Designing a minibinder against a bacterial CN hydrolase domain-containing protein

The target is a bacterial CN hydrolase domain-containing protein, possibly a single domain of it.

Target sequence: MPLNTIWLFWPVCSKCTPSTRPGAGFVDPKLWENRKNDPTSLRIEFDGMKGRQWLMKWLPARAYDNAVYAVFSNPIGMDDDQLKNGCSMIIDPFGDILAECRNLGDDVVSSVLVPDKLTKAGGYRYIRARRPELYRDILCKEHIPNQKISWL

Starting binder sequence: NAFLFSFEVDGRVIAFEVRVDSFSPAEFAKAMAKIAREAKKFLKENGADIKGLKFRVADVERIKKDGKDGDKATVASRKKLTEEFIKLIEKA

Co-folded model of the target and the binder:
Amino acid sequence: MPLNTIWLFWPVCSKCTPSTRPGAGFVDPKLWENRKNDPTSLRIEFDGMKGRQWLMKWLPARAYDNAVYAVFSNPIGMDDDQLKNGCSMIIDPFGDILAECRNLGDDVVSSVLVPDKLTKAGGYRYIRARRPELYRDILCKEHIPNQKISWL
Amino acid sequence: NAFLFSFEVDGRVIAFEVRVDSFSPAEFAKAMAKIAREAKKFLKENGADIKGLKFRVADVERIKKDGKDGDKATVASRKKLTEEFIKLIEKA
């Protein structure tokens, strides 16, 4: 497998990030304003269920399930009335975080991407082991579609 | 602003996701100079030859795959940005 064709970068989006979760509340903008004097209080909020903890529920799994390196790019700071938590990171095909932005400002995350992880990760075998023909009778059956996705 | 730079080194890829939210050209240049120093250190620690750095062909193919084939300005812009970043690393 050619080395220059074996990764997939997750969307490189300067603005793609959760600022808050439904039901999780919001982060007080005064914590951002006071970040030079009290960065610890802001860090606690950004690492909690309103930010990083929420990302950890799905983001590494996305890289794992698809057997790809994922580059997550996320803004930090005030965007209108919403506070963005940053937390840009590089995740390997095992779902392990190789590098993560912890700075509250400009930063760089750096990592070494090795090709061997792409074919050794479980998602690679899952994609190869898929048998879509076994599901044809179910997936191709006509039914009355639900206009709402039942699990969202 | 976010920039992905990648370099092939001995069959590996060394990747940098760079984030700069500077508001003026002078502040942007200062931030990029600092980042270039950090990138140079990381490259040396991982066995890269600084003088051998070049734009990856695979990044061109990835950009075309993510966009329309008519995005020649985007490909040229990515190459130019990478070459400028390489110059900053060499100077660092």

Nothing here is measured in a lab: every structure and every effect on binding is a computer prediction.

Problem: Would swapping the binder's Ala2 to Asn disrupt binding to the target?

Solution: Yes, predicted binding is badly disrupted. Ala2, in the binder's first strand, only grazes the target's Ser73. Asn hydrogen bonds to that serine and to the backbone of neighbouring Asn74, but the binder shifts. Although new contacts form with the target's Met1 and Leu8, binder Arg12 leaves target Val112, and binder Phe42 leaves target Ser110 and Ser111. The new bonds apparently cannot pay for the displaced packing. The starting design remains the current lead.

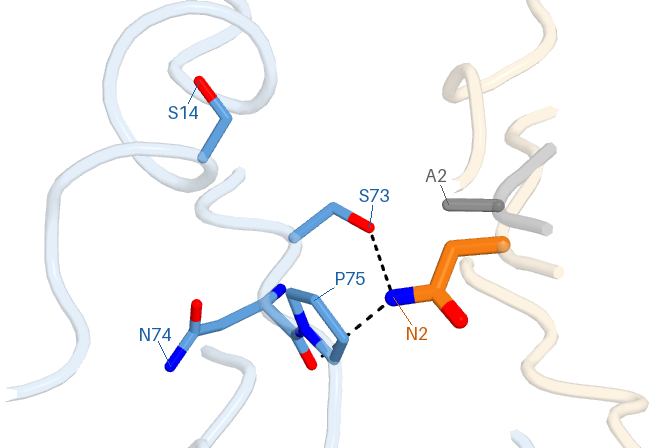
Ala2 to Asn near the target's Ser73, Asn74 and Pro75, with the old side chain gray, the new one orange and target residues blue. Each close-up shows one of several predicted models, with close polar atoms joined by dashes; the description keeps to bonds found in a majority of the models.

Problem: With binder Val18 to Ser and Arg19 to His together, is binding stronger or weaker?

Solution: Far weaker, by prediction. Both sit in the binder's second strand, which pairs with a target strand. Val18 packs against the target's Val108, while Arg19 lies against its Pro75 and Ile76 and hydrogen bonds to the backbone of its Asn74 and Asp107. The variant has no reliable placement, so we cannot inspect new contacts or divide the blame. Neither swap is kept.

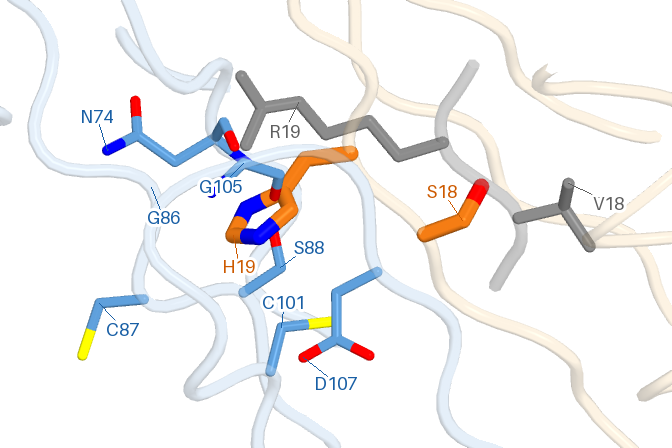
Val18 to Ser and Arg19 to His, with target residues including Asn74, Ser88 and Asp107.

Problem: True or false: with Phe16 to Leu, the binder holds the target less tightly than the current lead does.

Solution: True, it is predicted to bind far less tightly. Phe16, also in the second strand, rests on the target's Val108 and Ser110. With Leu, no convincing complex emerges. Both side chains are hydrophobic, so the size or flat shape of the ring probably matters. Phe16 stays.

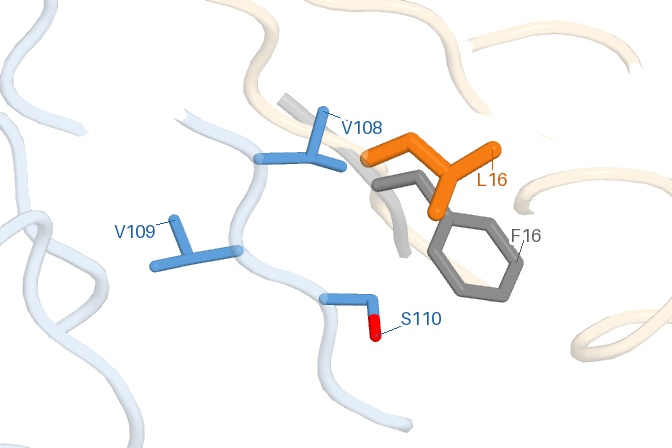
Phe16 to Leu beside the target's Val108, Val109 and Ser110.

Problem: If we swap binder Arg56 to Gln and Arg62 to His, does it hold the target any differently?

Solution: Yes, it is predicted to lose much of its hold. Both are loop residues: Arg56 has no lasting target contact, and Arg62 leans on the target's Phe9. The variant's docking is uncertain. Losing that contact or two positive charges could be responsible, but this trial cannot separate the swaps, and both are dropped.

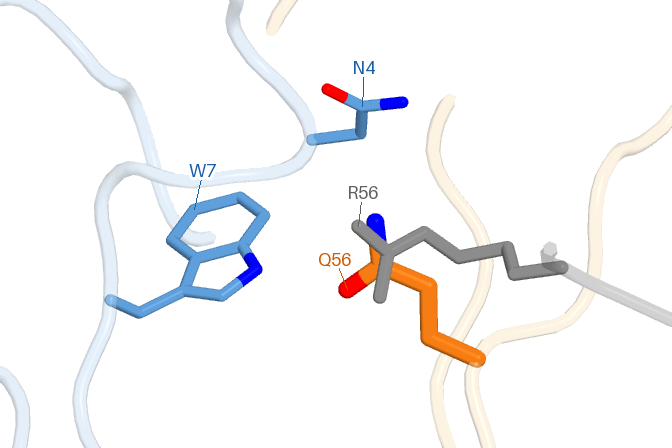
Arg56 to Gln near the target's Asn4 and Trp7, with the variant laid onto the earlier design's pose.

Problem: Would Gly11 to Ile, together with Ala58 to Ser, disrupt the binder's attachment?

Solution: Yes, severely, in the prediction. Gly11, in the loop before the second strand, just brushes the target's Pro115, and loop residue Ala58 makes no consistent contact. The variant finds no trustworthy position. Glycine allows turns that branched Ile resists, which may matter, but neither swap is tested alone. The current lead stands.

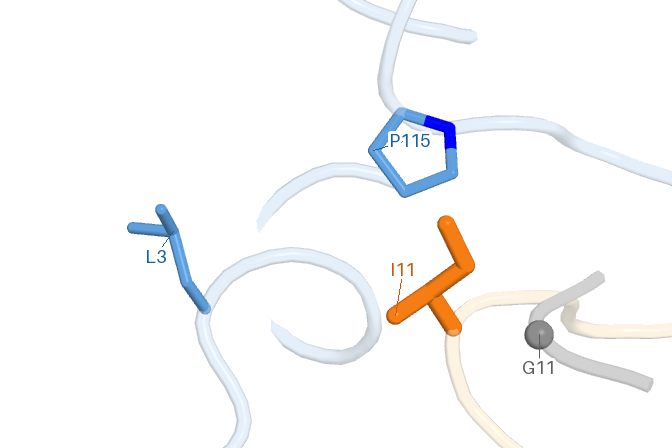
Gly11 to Ile near the target's Leu3 and Pro115.

Problem: Pick the word for binding after binder Val18 to Thr alone: stronger or weaker?

Solution: Weaker, and by a large predicted margin. Thr has nearly the shape of Val, with a hydroxyl replacing a methyl, yet the complex can no longer be placed with confidence. Since Val18 packs against the target's Val108, this spot seems to prefer a nonpolar side chain, consistent with the earlier variant carrying Ser. Val18 stays.

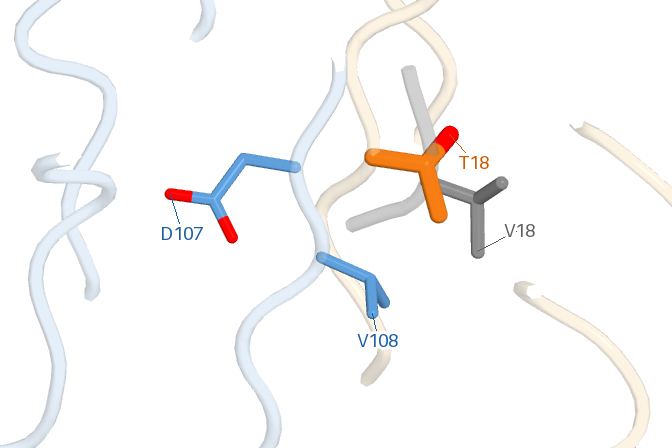
Val18 to Thr beside the target's Asp107 and Val108.

Problem: True or false: with Glu17 to Ala and Ile63 to Tyr, the binder grips less tightly than the current lead.

Solution: False; it is predicted to grip more tightly. Glu17, in the second strand, lies against the target's Val71 and Val109 and hydrogen bonds to its Ser73. Ala keeps the backbone pairing with Val109 and simply packs on Ser73. In the loop, Ile63 has no regular partner, whereas Tyr reaches the target's Trp10. Binder Ala2 and Val18 also engage target Ser73, while binder Arg19 loses its bond to target Asn74.

Removing a charge from greasy surroundings and adding aromatic packing could each help, though neither can claim the credit alone. This variant becomes the current lead.

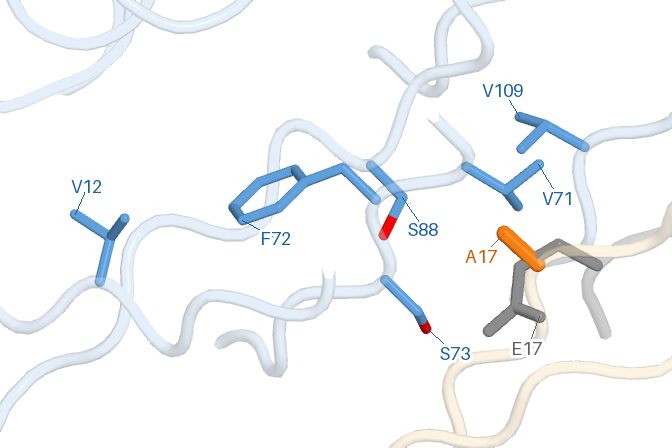
Glu17 to Ala among target residues including Val71, Ser73 and Val109.

Problem: If we swap binder Val60 to Thr, does its hold change?

Solution: Yes, the predicted hold is far poorer. Val60 is a loop residue with no stable target contact, and Thr only skims the target's Phe9. However, binder Tyr63 comes away from target Trp10. Val60 may support the loop that presents the tyrosine, so we keep it.

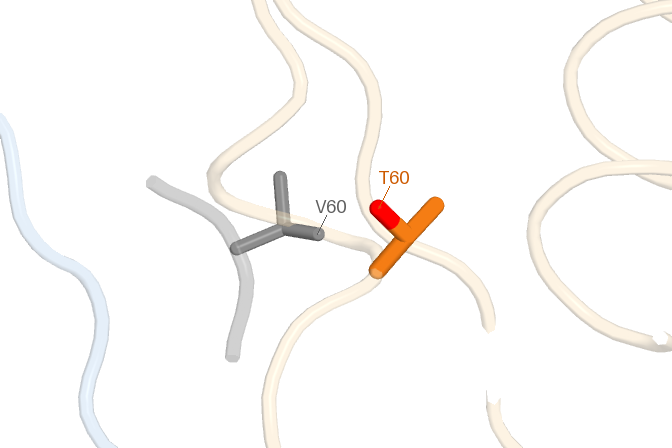
Val60 to Thr, with the old binder laid onto the new pose and no target residue close enough to draw.

Problem: Would binder Arg19 to Gln disrupt binding?

Solution: No, it enhances predicted binding. In the current lead, Arg19 lies against the target's Pro75 and Ile76 and bonds to the backbone of its Asn103 and Gly105. Gln keeps the strand pairing with target Asp107 and nestles among the target's Ile76, Gly86, Cys101 and Asp107. It hydrogen bonds to the backbone of target Cys87, Ser88 and Gly105, and to the Ser88 side chain. Binder Asp21 also gains packing on target Trp32 and a salt bridge with target Arg35.

A shorter, neutral amide that both donates and accepts hydrogen bonds seems to suit this backbone-lined pocket. Gln19 joins the current lead.

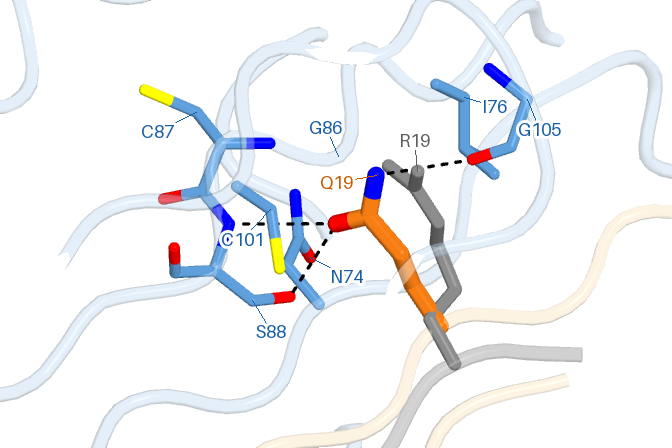
Arg19 to Gln among target residues including Ile76, Cys87, Ser88 and Gly105.

Problem: Does binder Arg56 to Ala make binding stronger or weaker?

Solution: Neither; the predictions are about equal. Arg56 now hydrogen bonds to the backbone of the target's Pro2. Ala gives that up, and the bond from binder Val18 to target Ser73 also disappears. Neither looks essential here, but with nothing gained, the current lead is unchanged.

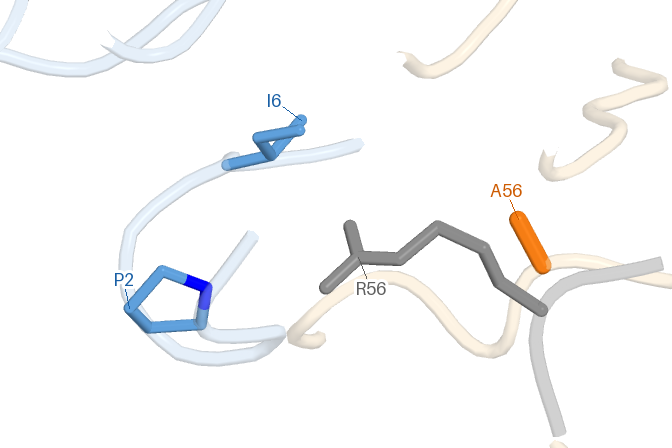
Arg56 to Ala near the target's Pro2 and Ile6.

Problem: True or false: the binder with Arg78 to Tyr binds less tightly than the current lead.

Solution: False; predicted binding is roughly equal. Arg78, in the binder's second helix, rests against the target's Trp10, while Tyr makes no dependable contact. That packing appears dispensable, and merely offering an aromatic ring does not ensure that it finds a partner. The swap is not carried forward.

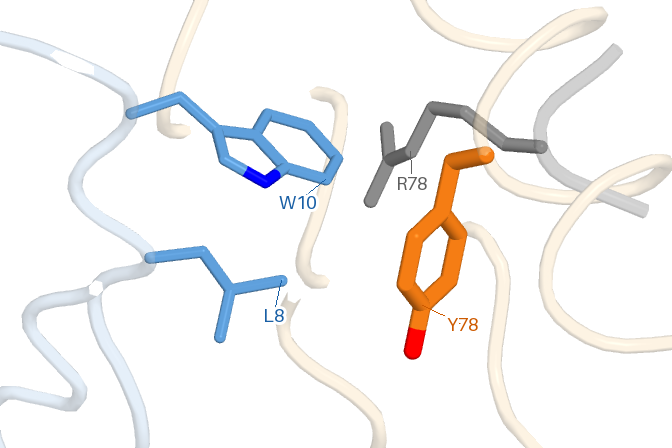
Arg78 to Tyr near the target's Leu8 and Trp10.

Problem: With Ala15 to Val and Val18 to Asn, does the binder hold on any differently?

Solution: Yes, its predicted hold weakens. In the second strand, Val15 preserves alanine's pairing with target Ser111 and packing on target Leu113, and adds the target's Val71 and Ile90. Asn18 still meets target Val108 and gains a backbone bond to target Ser88. Nearby, binder Arg12 loses target Val114. Another polar residue at position 18 is a plausible culprit, given the Thr result, though crowding by Val15 is also possible. Both swaps are left behind.

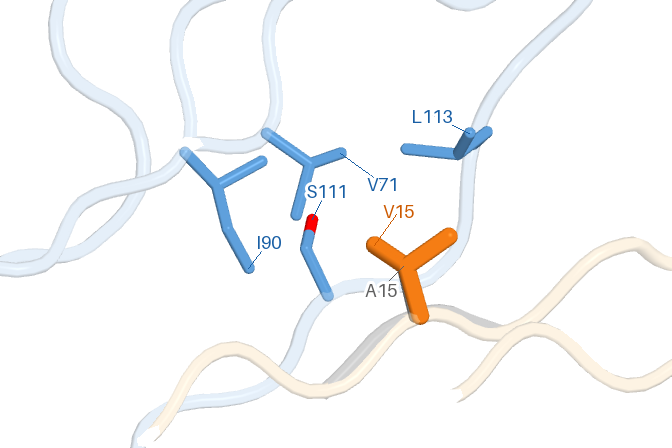
Ala15 to Val among the target's Val71, Ile90, Ser111 and Leu113.

Problem: Would binder Phe42 to Met, paired with Arg78 to Phe, disrupt binding?

Solution: Yes, the predicted loss is large. From the first helix, Phe42 covers the target's Ser110, Ser111 and Val112; Met lies on its Val108 and Val109 instead. Phe78 only brushes the target's Leu8 and Trp10. Binder Arg12, Val13 and Asn46 lose their packing on target Val114, Ile6 and Val112, respectively. Since position 78 tolerates Tyr, suspicion falls on losing the ring at 42, though that swap is not isolated. We keep the current lead.

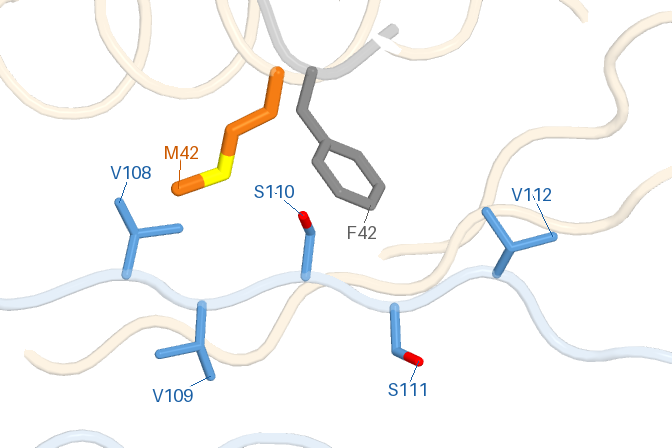
Phe42 to Met along the target's strand from Val108 to Val112.

Problem: Stronger or weaker: how does the binder fare with Ile35 to Val?

Solution: Neither; it is expected to bind about equally. Ile35, in the first helix, packs against the target's Val108, and so does Val. The shorter branched side chain seems sufficient but offers no advantage, so Ile35 remains.

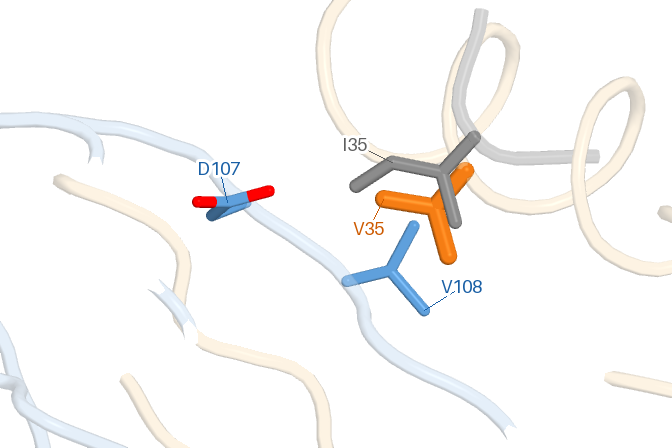
Ile35 to Val beside the target's Asp107 and Val108.

Problem: True or false: binder Ile35 to Phe with Tyr63 to His gives looser binding than the current lead.

Solution: True, the modelled binding is looser. Phe35 spreads beyond the target's Val108 onto its Asp106 and Asp107, while His63 fails to maintain tyrosine's contact with target Trp10. A greasy ring against acidic residues may be unhelpful, and the Trp10 contact is also lost in the weaker Thr60 variant. Either swap could be responsible, and neither is adopted.

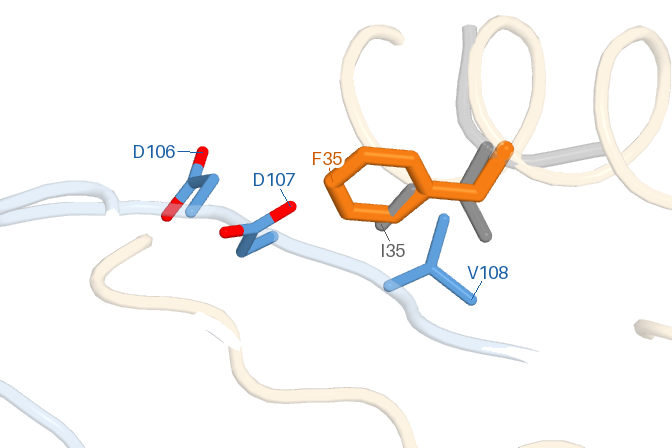
Ile35 to Phe beside the target's Asp106, Asp107 and Val108.

Problem: If we swap binder Arg62 to Asp, does it hold the target any differently?

Solution: Yes, it is predicted to hold less well. In the current lead, this loop arginine has no persistent target contact, and Asp makes none either. Farther away, binder Arg12 loses target Val114 and binder Phe16 loses target Val108. Local contacts do not explain this; reversing the charge may disturb the loop. Arg62 stays.

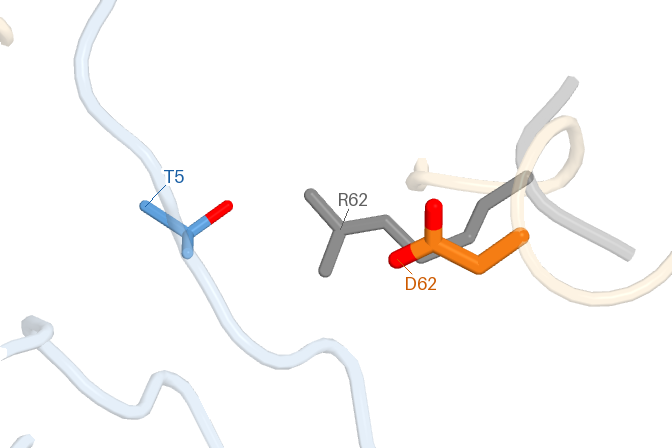
Arg62 to Asp near the target's Thr5, with the old binder laid onto the new pose.

Problem: Would binder Phe3 to Gln disrupt binding?

Solution: No, predicted binding looks undisturbed. This first-strand residue hydrogen bonds to the target's Ser73 through its backbone, which Gln does equally well, probably explaining the tolerance. Binder Asp21 moves against target Ile76 but also near the like-charged target Asp106. The current lead keeps Phe3.

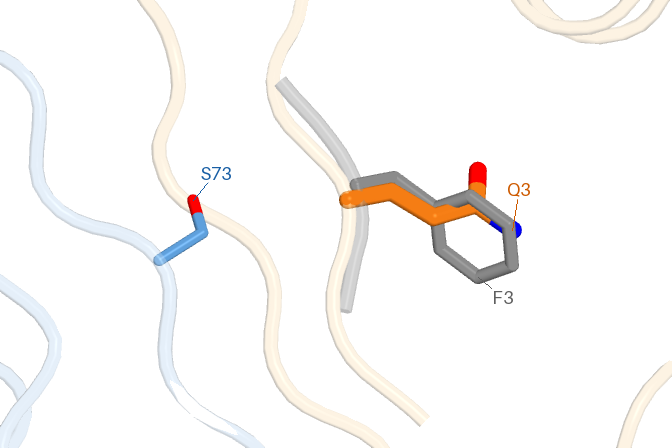
Phe3 to Gln beside the target's Ser73.

The best design overall carries Glu17 to Ala, Ile63 to Tyr and Arg19 to Gln. It is predicted to bind far better than the starting design, with a confidently modelled interface.

Final binder sequence: NAFLFSFEVDGRVIAFAVQVDSFSPAEFAKAMAKIAREAKKFLKENGADIKGLKFRVADVERYKKDGKDGDKATVASRKKLTEEFIKLIEKA

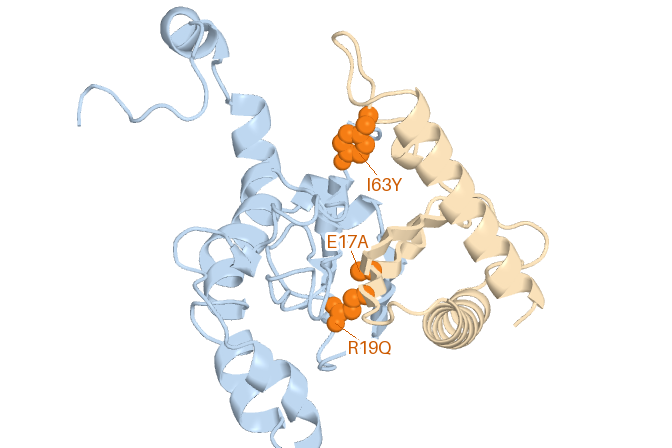
The whole final complex, with the target pale blue, the binder pale orange and side chains that differ from the start as orange spheres.

So what does this target want? The predictions favor a binder strand that pairs, through positions 13, 15, 17 and 19, with the target's strand from Asp107 to Leu113. They favor nonpolar cover over that strand: Val18 and Ile or Val at 35 against target Val108, and the rings of Phe16 and Phe42 around target Ser110. Position 19 does best with Gln, bonding into the pocket around target Ser88. Small, uncharged Ala17 and aromatic Tyr63, which reaches target Trp10, are favored as a pair.

The predictions argue against polar residues at binder position 18, Leu at 16 and Asn at 2, and against Thr60 or Asp62 in the loop leading to Tyr63. Binder positions 3, 56 and 78 each tolerate a swap. Added contacts alone are a poor guide here, since several variants that gain them lose packing along the paired strands and are predicted to bind worse.